Side-chain swaps in a minibinder against a DUF433 protein

The target is a DUF433 domain-containing protein from Tardiphaga sp., or possibly one domain of it.

Target sequence: MTSVVVRNPEVLGGRPVFRGTRVPVEVLFENLEHGMSIDEIIESYPGLCREDVIACLEEASGSLKAAAL

Starting minibinder sequence: GKSRAERIAEALKDPIAAAFFKLIIRAFAKFYNRFKEEDPDLSPEEIAKKVLKEAKEFVKNNPNKEISEEDPEKLLYILLYLGYLLIVAIIKDQ

Modelled complex:
């Protein structure tokens, strides 16, 4: 389901990061809240790609929407 | 069976879902404070209703309500509408 996010105990204590990076998923959400576009975010974090960001957002949205139904 | 509130609480044990929920809360607070500044005579309930109404209208007027949108303001409106649906689900779960 979400192969784009990895939990590695040696990276940030097992907090989820985007695959192939050390970028925490939380950083994506914090930057979006502060008004950054997806393009601005991926330019700020080497290795982070648009497809993985979108897949993460779609999974998080779908998981919560399914739980609410 | 489990209530909607219990299902949502269980889903929020996932750190990714929890981070997304925090984004929804922060986005709501951002627009709430903006509308409070624009019309300070509105009650907190009236301001919250205005924020949710505008998010709902934005999603309704953009039938392709995909998170893939690059525009930050459009993405925040989608997130606010999802937050509205979650709040409604929690409140209605009696």
């Amino acid at each position: 389901m979400t192969s784009v996010v990895v939990r590695n105990p040696e990276v940030l204590g097992g907090r989820p990061v985007f695959r192939g990076t050390r970028v925490p998923v939380e950083v994506l959400f914090e930057n979006l809240e502060h008004g950054m576009s997806i393009d601005e975010i991926i330019e700020s974090y080497p290795g982070l790609c648009r497809e993985d960001v979108i897949a993460c957002l779609e999974e998080a949205s779908g998981s919560l929407k399914a739980a609410a139904l | 069976g489990k209530s909607r509130a219990e299902r949502i609480a269980e889903a929020l044990k996932d750190p990714i879902a929890a981070a997304f929920f925090k984004l929804i809360i922060r986005a709501f607070a951002k627009f709430y404070n903006r509308f409070k500044e624009e019309d300070p005579d509105l009650s907190p309930e009236e301001i919250a209703k205005k924020v949710l109404k505008e998010a709902k209208e934005f999603v309704k007027n953009n039938p392709n309500k995909e998170i893939s949108e690059e525009d930050p303001e459009k993405l925040l409106y989608i997130l606010l509408y999802l937050g509205y649906l979650l709040i409604v689900a929690i409140i209605k779960d009696q």

All structures and binding effects described here come from computation, and none has been measured in a laboratory.

Trial 1 makes the swap A19I in the binder's second helix, and it is expected to hurt. Isoleucine adds hydrophobic bulk and branches right beside the backbone, which helices tolerate less well than alanine. The model cannot place either design on the target reliably, so no contact explains the result. The starting design remains the template, the best design so far and the one on which the next swap is made.

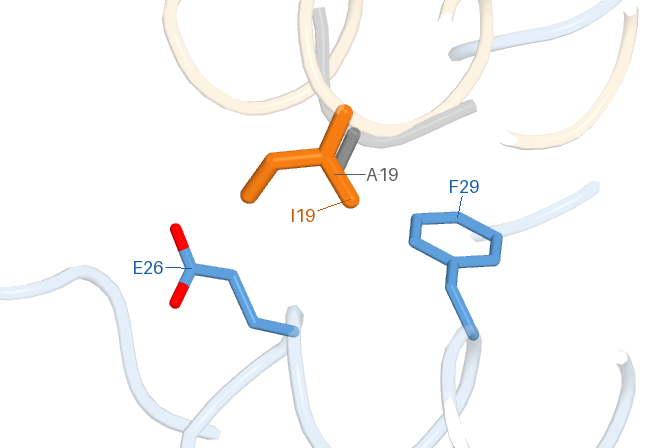
A19I is shown with the old side chain in gray, the new one in orange, and the target's E26 and F29 in blue. Dashes in these pictures mark polar contacts in a single prediction; the description keeps to bonds found in a majority of the models.

In trial 2, A27K is predicted to leave binding about the same. A long, positively charged side chain replaces a methyl group farther along the second helix. Lysine can pair with acidic residues, but the binder's placement stays uncertain and no such pairing can be claimed. The swap is not kept.

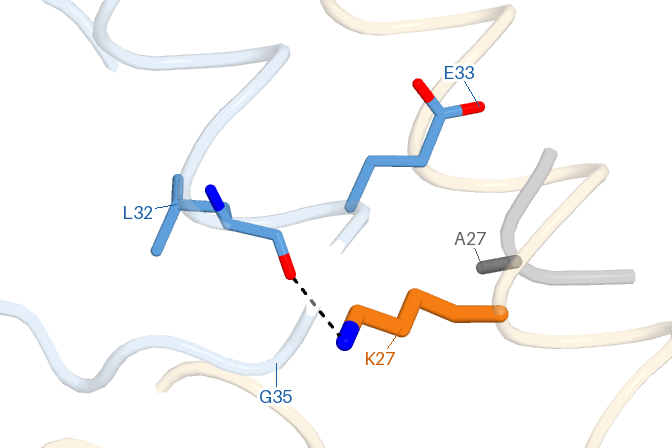
A27K is shown with the target's L32, E33 and G35.

Trial 3 combines L12V/F20E/L23P, and the design is less likely to bind, by the model. A leucine in the binder's first helix shrinks, while the second helix trades an aromatic ring for a charge and takes on a proline. Proline lacks the backbone hydrogen that a helix needs for bonding, so it is a plausible suspect, but the three effects cannot be separated.

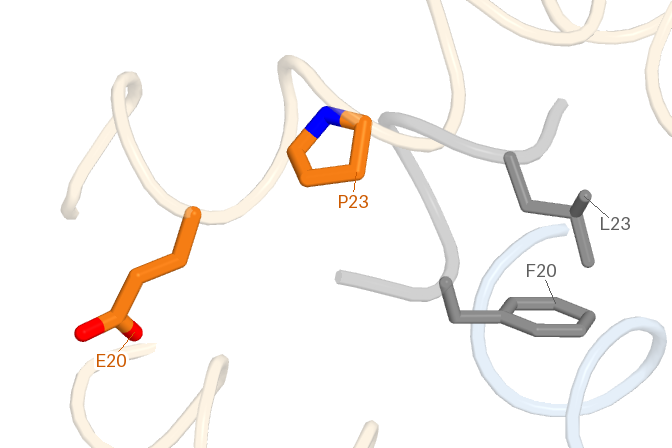
F20E and L23P are shown with the old binder laid onto the new pose and no target residue close enough to draw.

F20I, in trial 4, is predicted to diminish binding. This position in the binder's second helix stays hydrophobic but exchanges a broad, flat ring for a smaller branched group. The lost surface may matter, though there are no dependable contacts to confirm it.

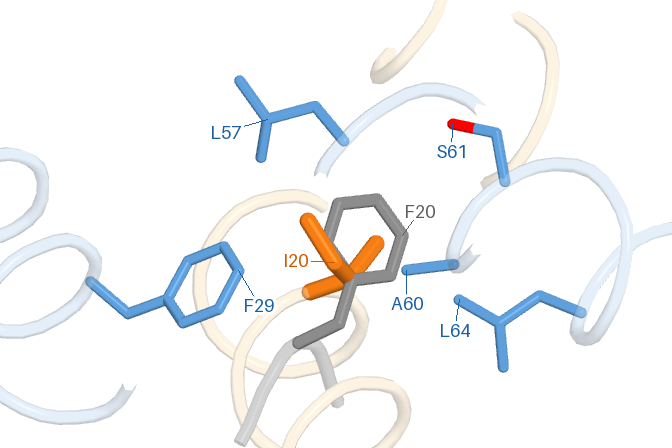
F20I is shown with the target's F29, L57, A60, S61 and L64.

Trial 5 tries L12I in the binder's first helix and is expected to hurt. Leucine and isoleucine have the same atoms and differ in where they branch. With the docking still unsettled, the cause is unclear, but a swap that preserves size and hydrophobicity need not be neutral.

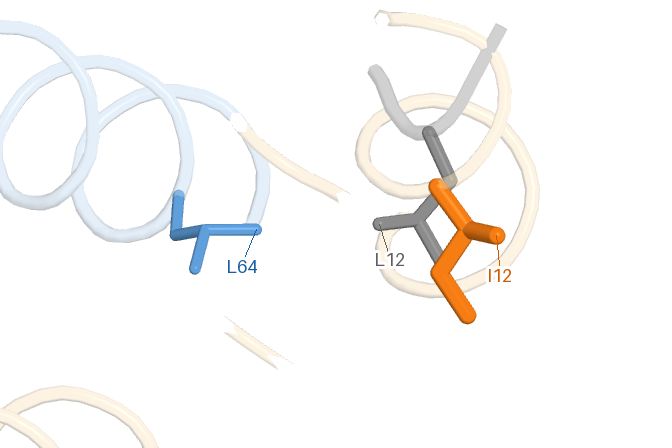
L12I is shown with the target's L64.

The swap in trial 6, I16E, is predicted to destabilize the complex. It puts a negative charge near the start of the binder's second helix. Glutamate is costly to bury without a polar partner, which would be a problem if this position faces a nonpolar surface. Neither model is firm enough to show that.

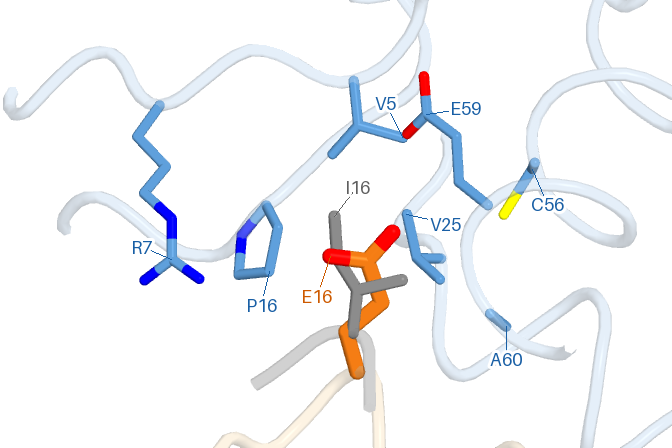
I16E is shown with target residues including V5, R7, P16 and V25.

With R7N/E69K/P72F, the design of trial 7 is less likely to bind, by the model. The binder loses a positive charge in its first helix, reverses a charge in a loop, and gains an aromatic ring in its fourth helix. No trustworthy interface emerges, and no single swap can be blamed.

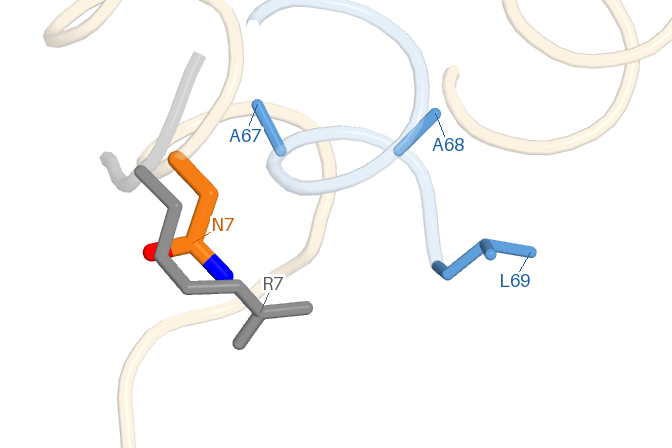
R7N is shown with the target's A67, A68 and L69.

Trial 8 alters the binder's fourth helix with P72V/L76I/L86M, a set predicted to diminish binding. All three positions remain nonpolar, so the changes are mainly in shape and flexibility. They could affect the binder's own fold as well as its surface, and the uncertain structures do not tell which.

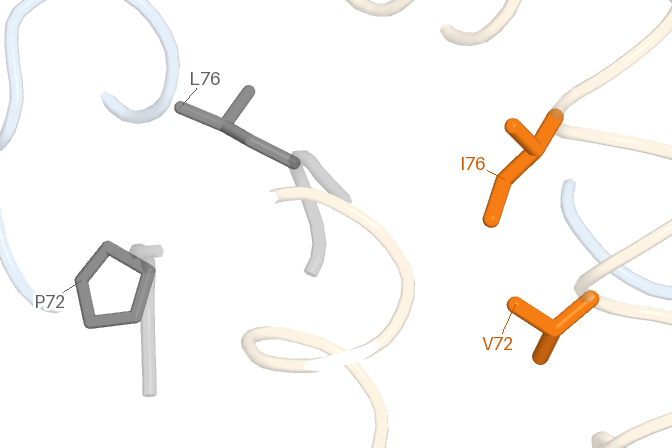
P72V and L76I are shown with the old binder laid onto the new pose and no target residue within drawing range.

In trial 9, F20L is expected to hurt. Leucine suits a helix better than the isoleucine tried here earlier, yet it also falls short of phenylalanine on this template. The binder again has no well-defined position on the target, so contacts offer no explanation.

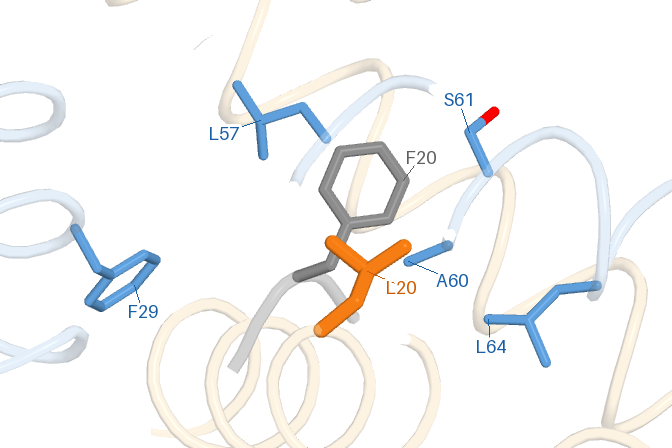
F20L is shown with the target's F29, L57, A60, S61 and L64.

Trial 10 introduces R4M, which is predicted to destabilize the complex. Methionine keeps a long, flexible side chain in the binder's first helix but gives up arginine's charge and hydrogen-bond donors. Those polar groups may be useful, although no reliable partner is seen for them in this comparison.

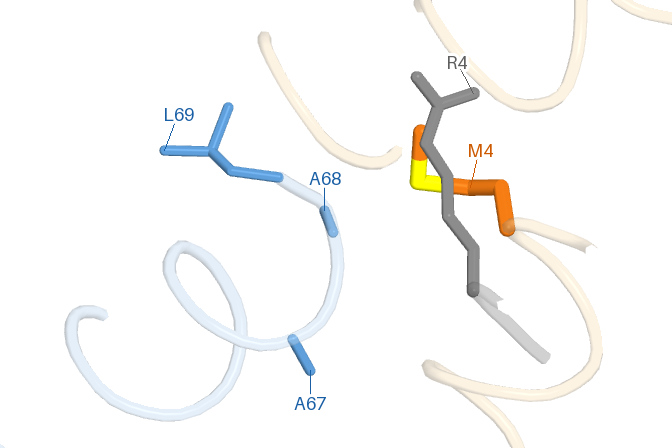
R4M is shown with the target's A67, A68 and L69.

P72W makes the design of trial 11 less likely to bind, by the model. The largest side chain replaces a compact ring that restrains the backbone in the binder's fourth helix. Crowding and lost rigidity are both possible causes, and the poses are too doubtful to test either.

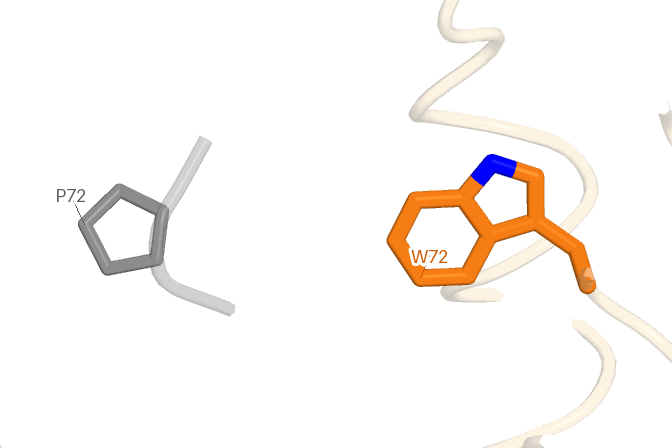
P72W is shown with the old binder laid onto the new pose and no target residue near enough to include.

Trial 12 tests L23S, and the swap is predicted to diminish binding. Serine is small and polar, and it supports the binder's second helix less well than leucine. Losing hydrophobic surface or helix stability is a reasonable guess at the cause, without contacts to back it.

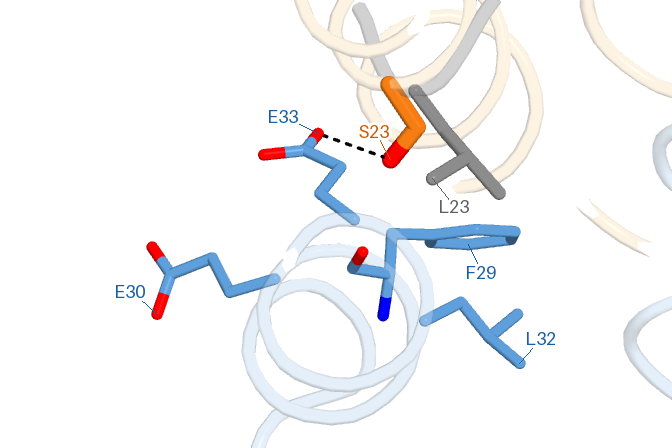
L23S is shown with the target's F29, E30, L32 and E33.

In trial 13, L23S/E70A/L76R is expected to hurt. Alongside the serine, the binder loses a negative charge in a loop and gains a positive one in its fourth helix. The placement remains unresolved, and since L23S is unfavorable alone, little can be learned about its companions.

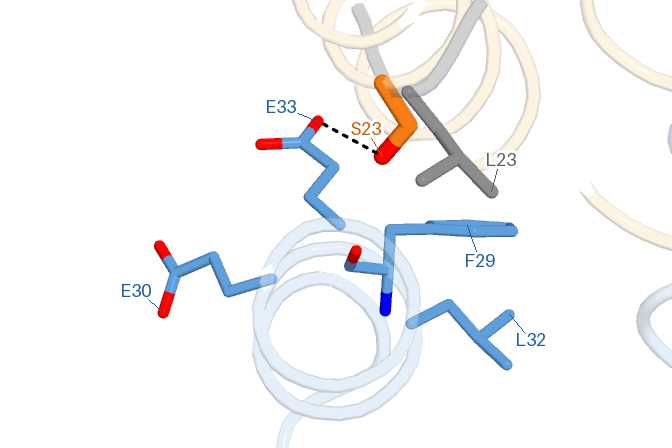
L23S, from the triple swap, is shown with the target's F29, E30, L32 and E33.

Trial 14 brings together R4Y/F21V/P72V and is predicted to destabilize the complex. The binder's first helix exchanges a charge for an aromatic ring, its second loses a ring, and its fourth loses a proline. There is no credible interface from which to apportion the loss. The template is still the starting design.

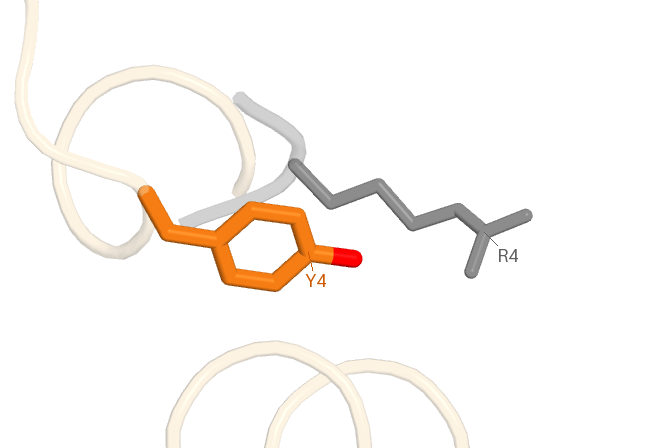
R4Y is shown with the old binder laid onto the new pose and no target residue close enough to draw.

I16V, in trial 15, is predicted to boost binding. Where the isoleucine version has no reliable placement, the binder now docks with V16 resting against the target's P16, in a loop, and V25, in a helix. Valine is one carbon smaller than isoleucine and just as branched. A snug, nonpolar site would account for both this result and the poor showing of glutamate, though no clash by isoleucine is actually seen. This design becomes the template.

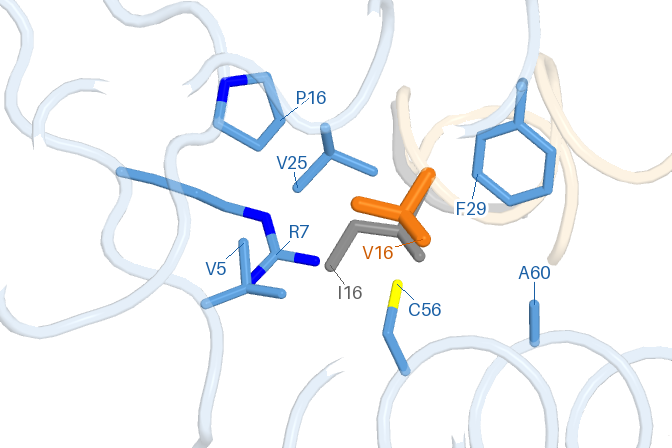
I16V is shown with target residues including V5, P16, V25 and F29.

Trial 16 applies A19G to that template and is expected to hurt. The methyl group of the binder's A19 lies against the ring of the target's F29, whereas glycine only grazes it. The binder's A17 picks up a contact with the target's L64, evidently too little to compensate. Glycine probably costs both nonpolar contact and helix stability, and it is not kept.

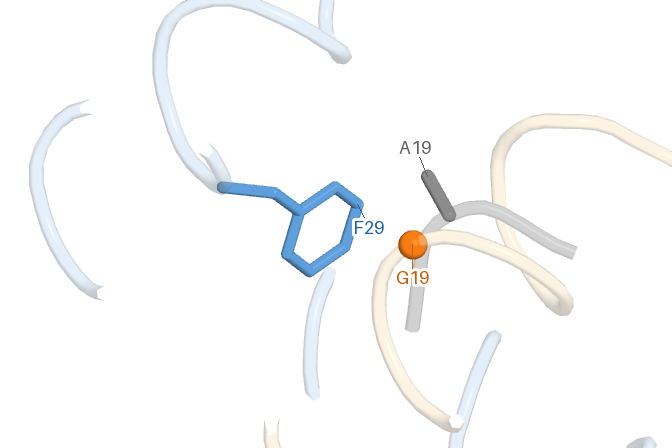
A19G is shown with the target's F29.

Trial 17 makes A19L/F20L/E66D, and the combination is predicted to boost binding greatly. The binder's A19 reaches only the target's F29, while L19 spans V25, E26 and F29. At binder position 20, leucine keeps phenylalanine's contacts with the target's F29, A60 and S61 but gives up L57 and L64. In a binder loop, E66 sits close to the target's E58, a pairing of like charges, and the shorter D66 makes no lasting contact with the target.

The surroundings adjust too. The binder's V16 exchanges the target's P16 for V5, its A17 meets the target's L64, and its P72 meets the target's M36. A salt bridge from the binder's D14 to the target's R7 is lost. Fuller coverage around the target's F29 and relief of repulsion may both contribute, but no swap can claim the gain alone. F20L is unfavorable by itself on the starting design, so its effect either depends on its neighbors or is outweighed here. All three swaps pass into the template.

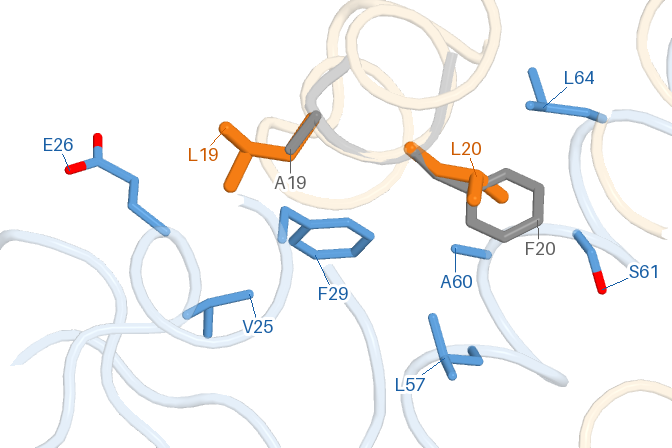
A19L and F20L are shown with the target's V25, E26, F29, L57, A60, S61 and L64.

In trial 18, P63Q/K65I/E70I leaves the design far less likely to bind, by the model. All three are binder loop positions, and 63 and 65 have no persistent target contact before or after. The binder's E70 lies against the target's D39 and R50 and forms a salt bridge with R50, and isoleucine keeps none of this. Losing that bridge plausibly outweighs escaping the like charge of D39, although the other swaps could also disturb the loop. The binder's P72 loses the target's M36, and new contacts from the binder's L20 and L75 to the target's L64 and L32, respectively, do not make up the difference. The template stays as it is.

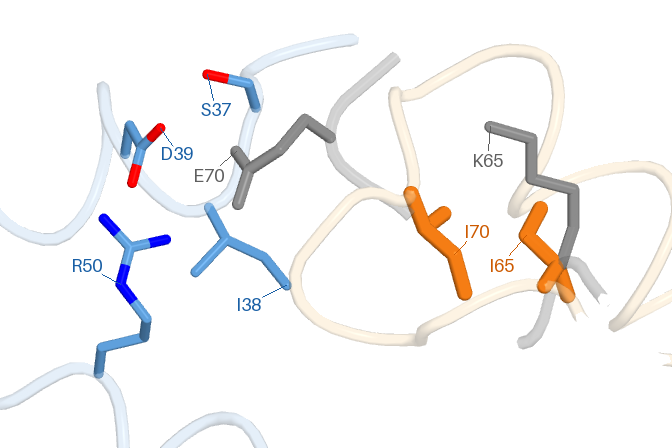
E70I and K65I are shown with the target's S37, I38, D39 and R50.

The best design overall is that of trial 17, carrying I16V/A19L/F20L/E66D. It is predicted to bind far better than the starting design, and its interface is modelled with confidence.

Final sequence: GKSRAERIAEALKDPVAALLFKLIIRAFAKFYNRFKEEDPDLSPEEIAKKVLKEAKEFVKNNPNKDISEEDPEKLLYILLYLGYLLIVAIIKDQ

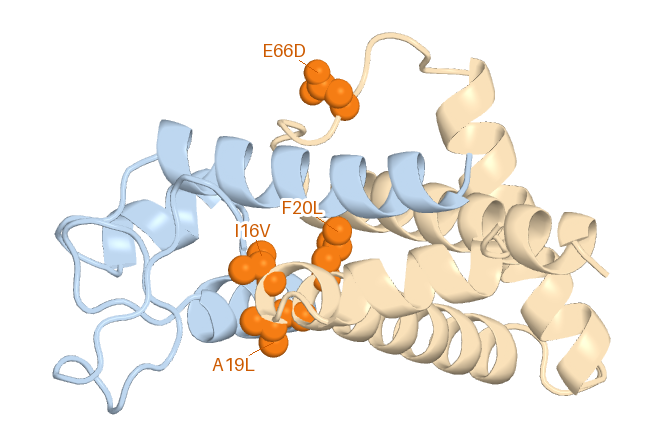
The final complex has the target in pale blue, the binder in pale orange, and the side chains that differ from the start as orange spheres.

For this target, the predictions favor a binder helix that surrounds the target's F29 with fitted aliphatic side chains. The binder's V16, L19, L20 and L23 all touch that ring, and together extend to the target's V5, V25, L32, A60 and S61. Position 16 does best with a small nonpolar residue, and leucines at 19 and 20 work in combination. A second hydrophobic patch, the target's L64, A67 and A68, is covered by the binder's I8, L12, A17, L86 and A89. The binder's I67, P72 and L82 widen the footprint over the target's L57, M36 and K65, respectively.

Around this core, the predictions favor polar groups with specific partners. The binder's R4 and R7 hydrogen-bond to the backbone at the target's C-terminal end, and its D14 to the backbone of the target's M1. Salt bridges join the binder's R26 to the target's E33 and the binder's E70 to the target's R50.

The predictions argue against a charge at binder position 16, glycine or isoleucine at 19, serine at 23, and replacing R4, L12 or P72 with the residues tried, though most of these comparisons involve uncertain poses. More tentatively, since the evidence comes from combined swaps, they favor keeping the acid at binder position 70 and avoiding one that reaches toward the target's E58.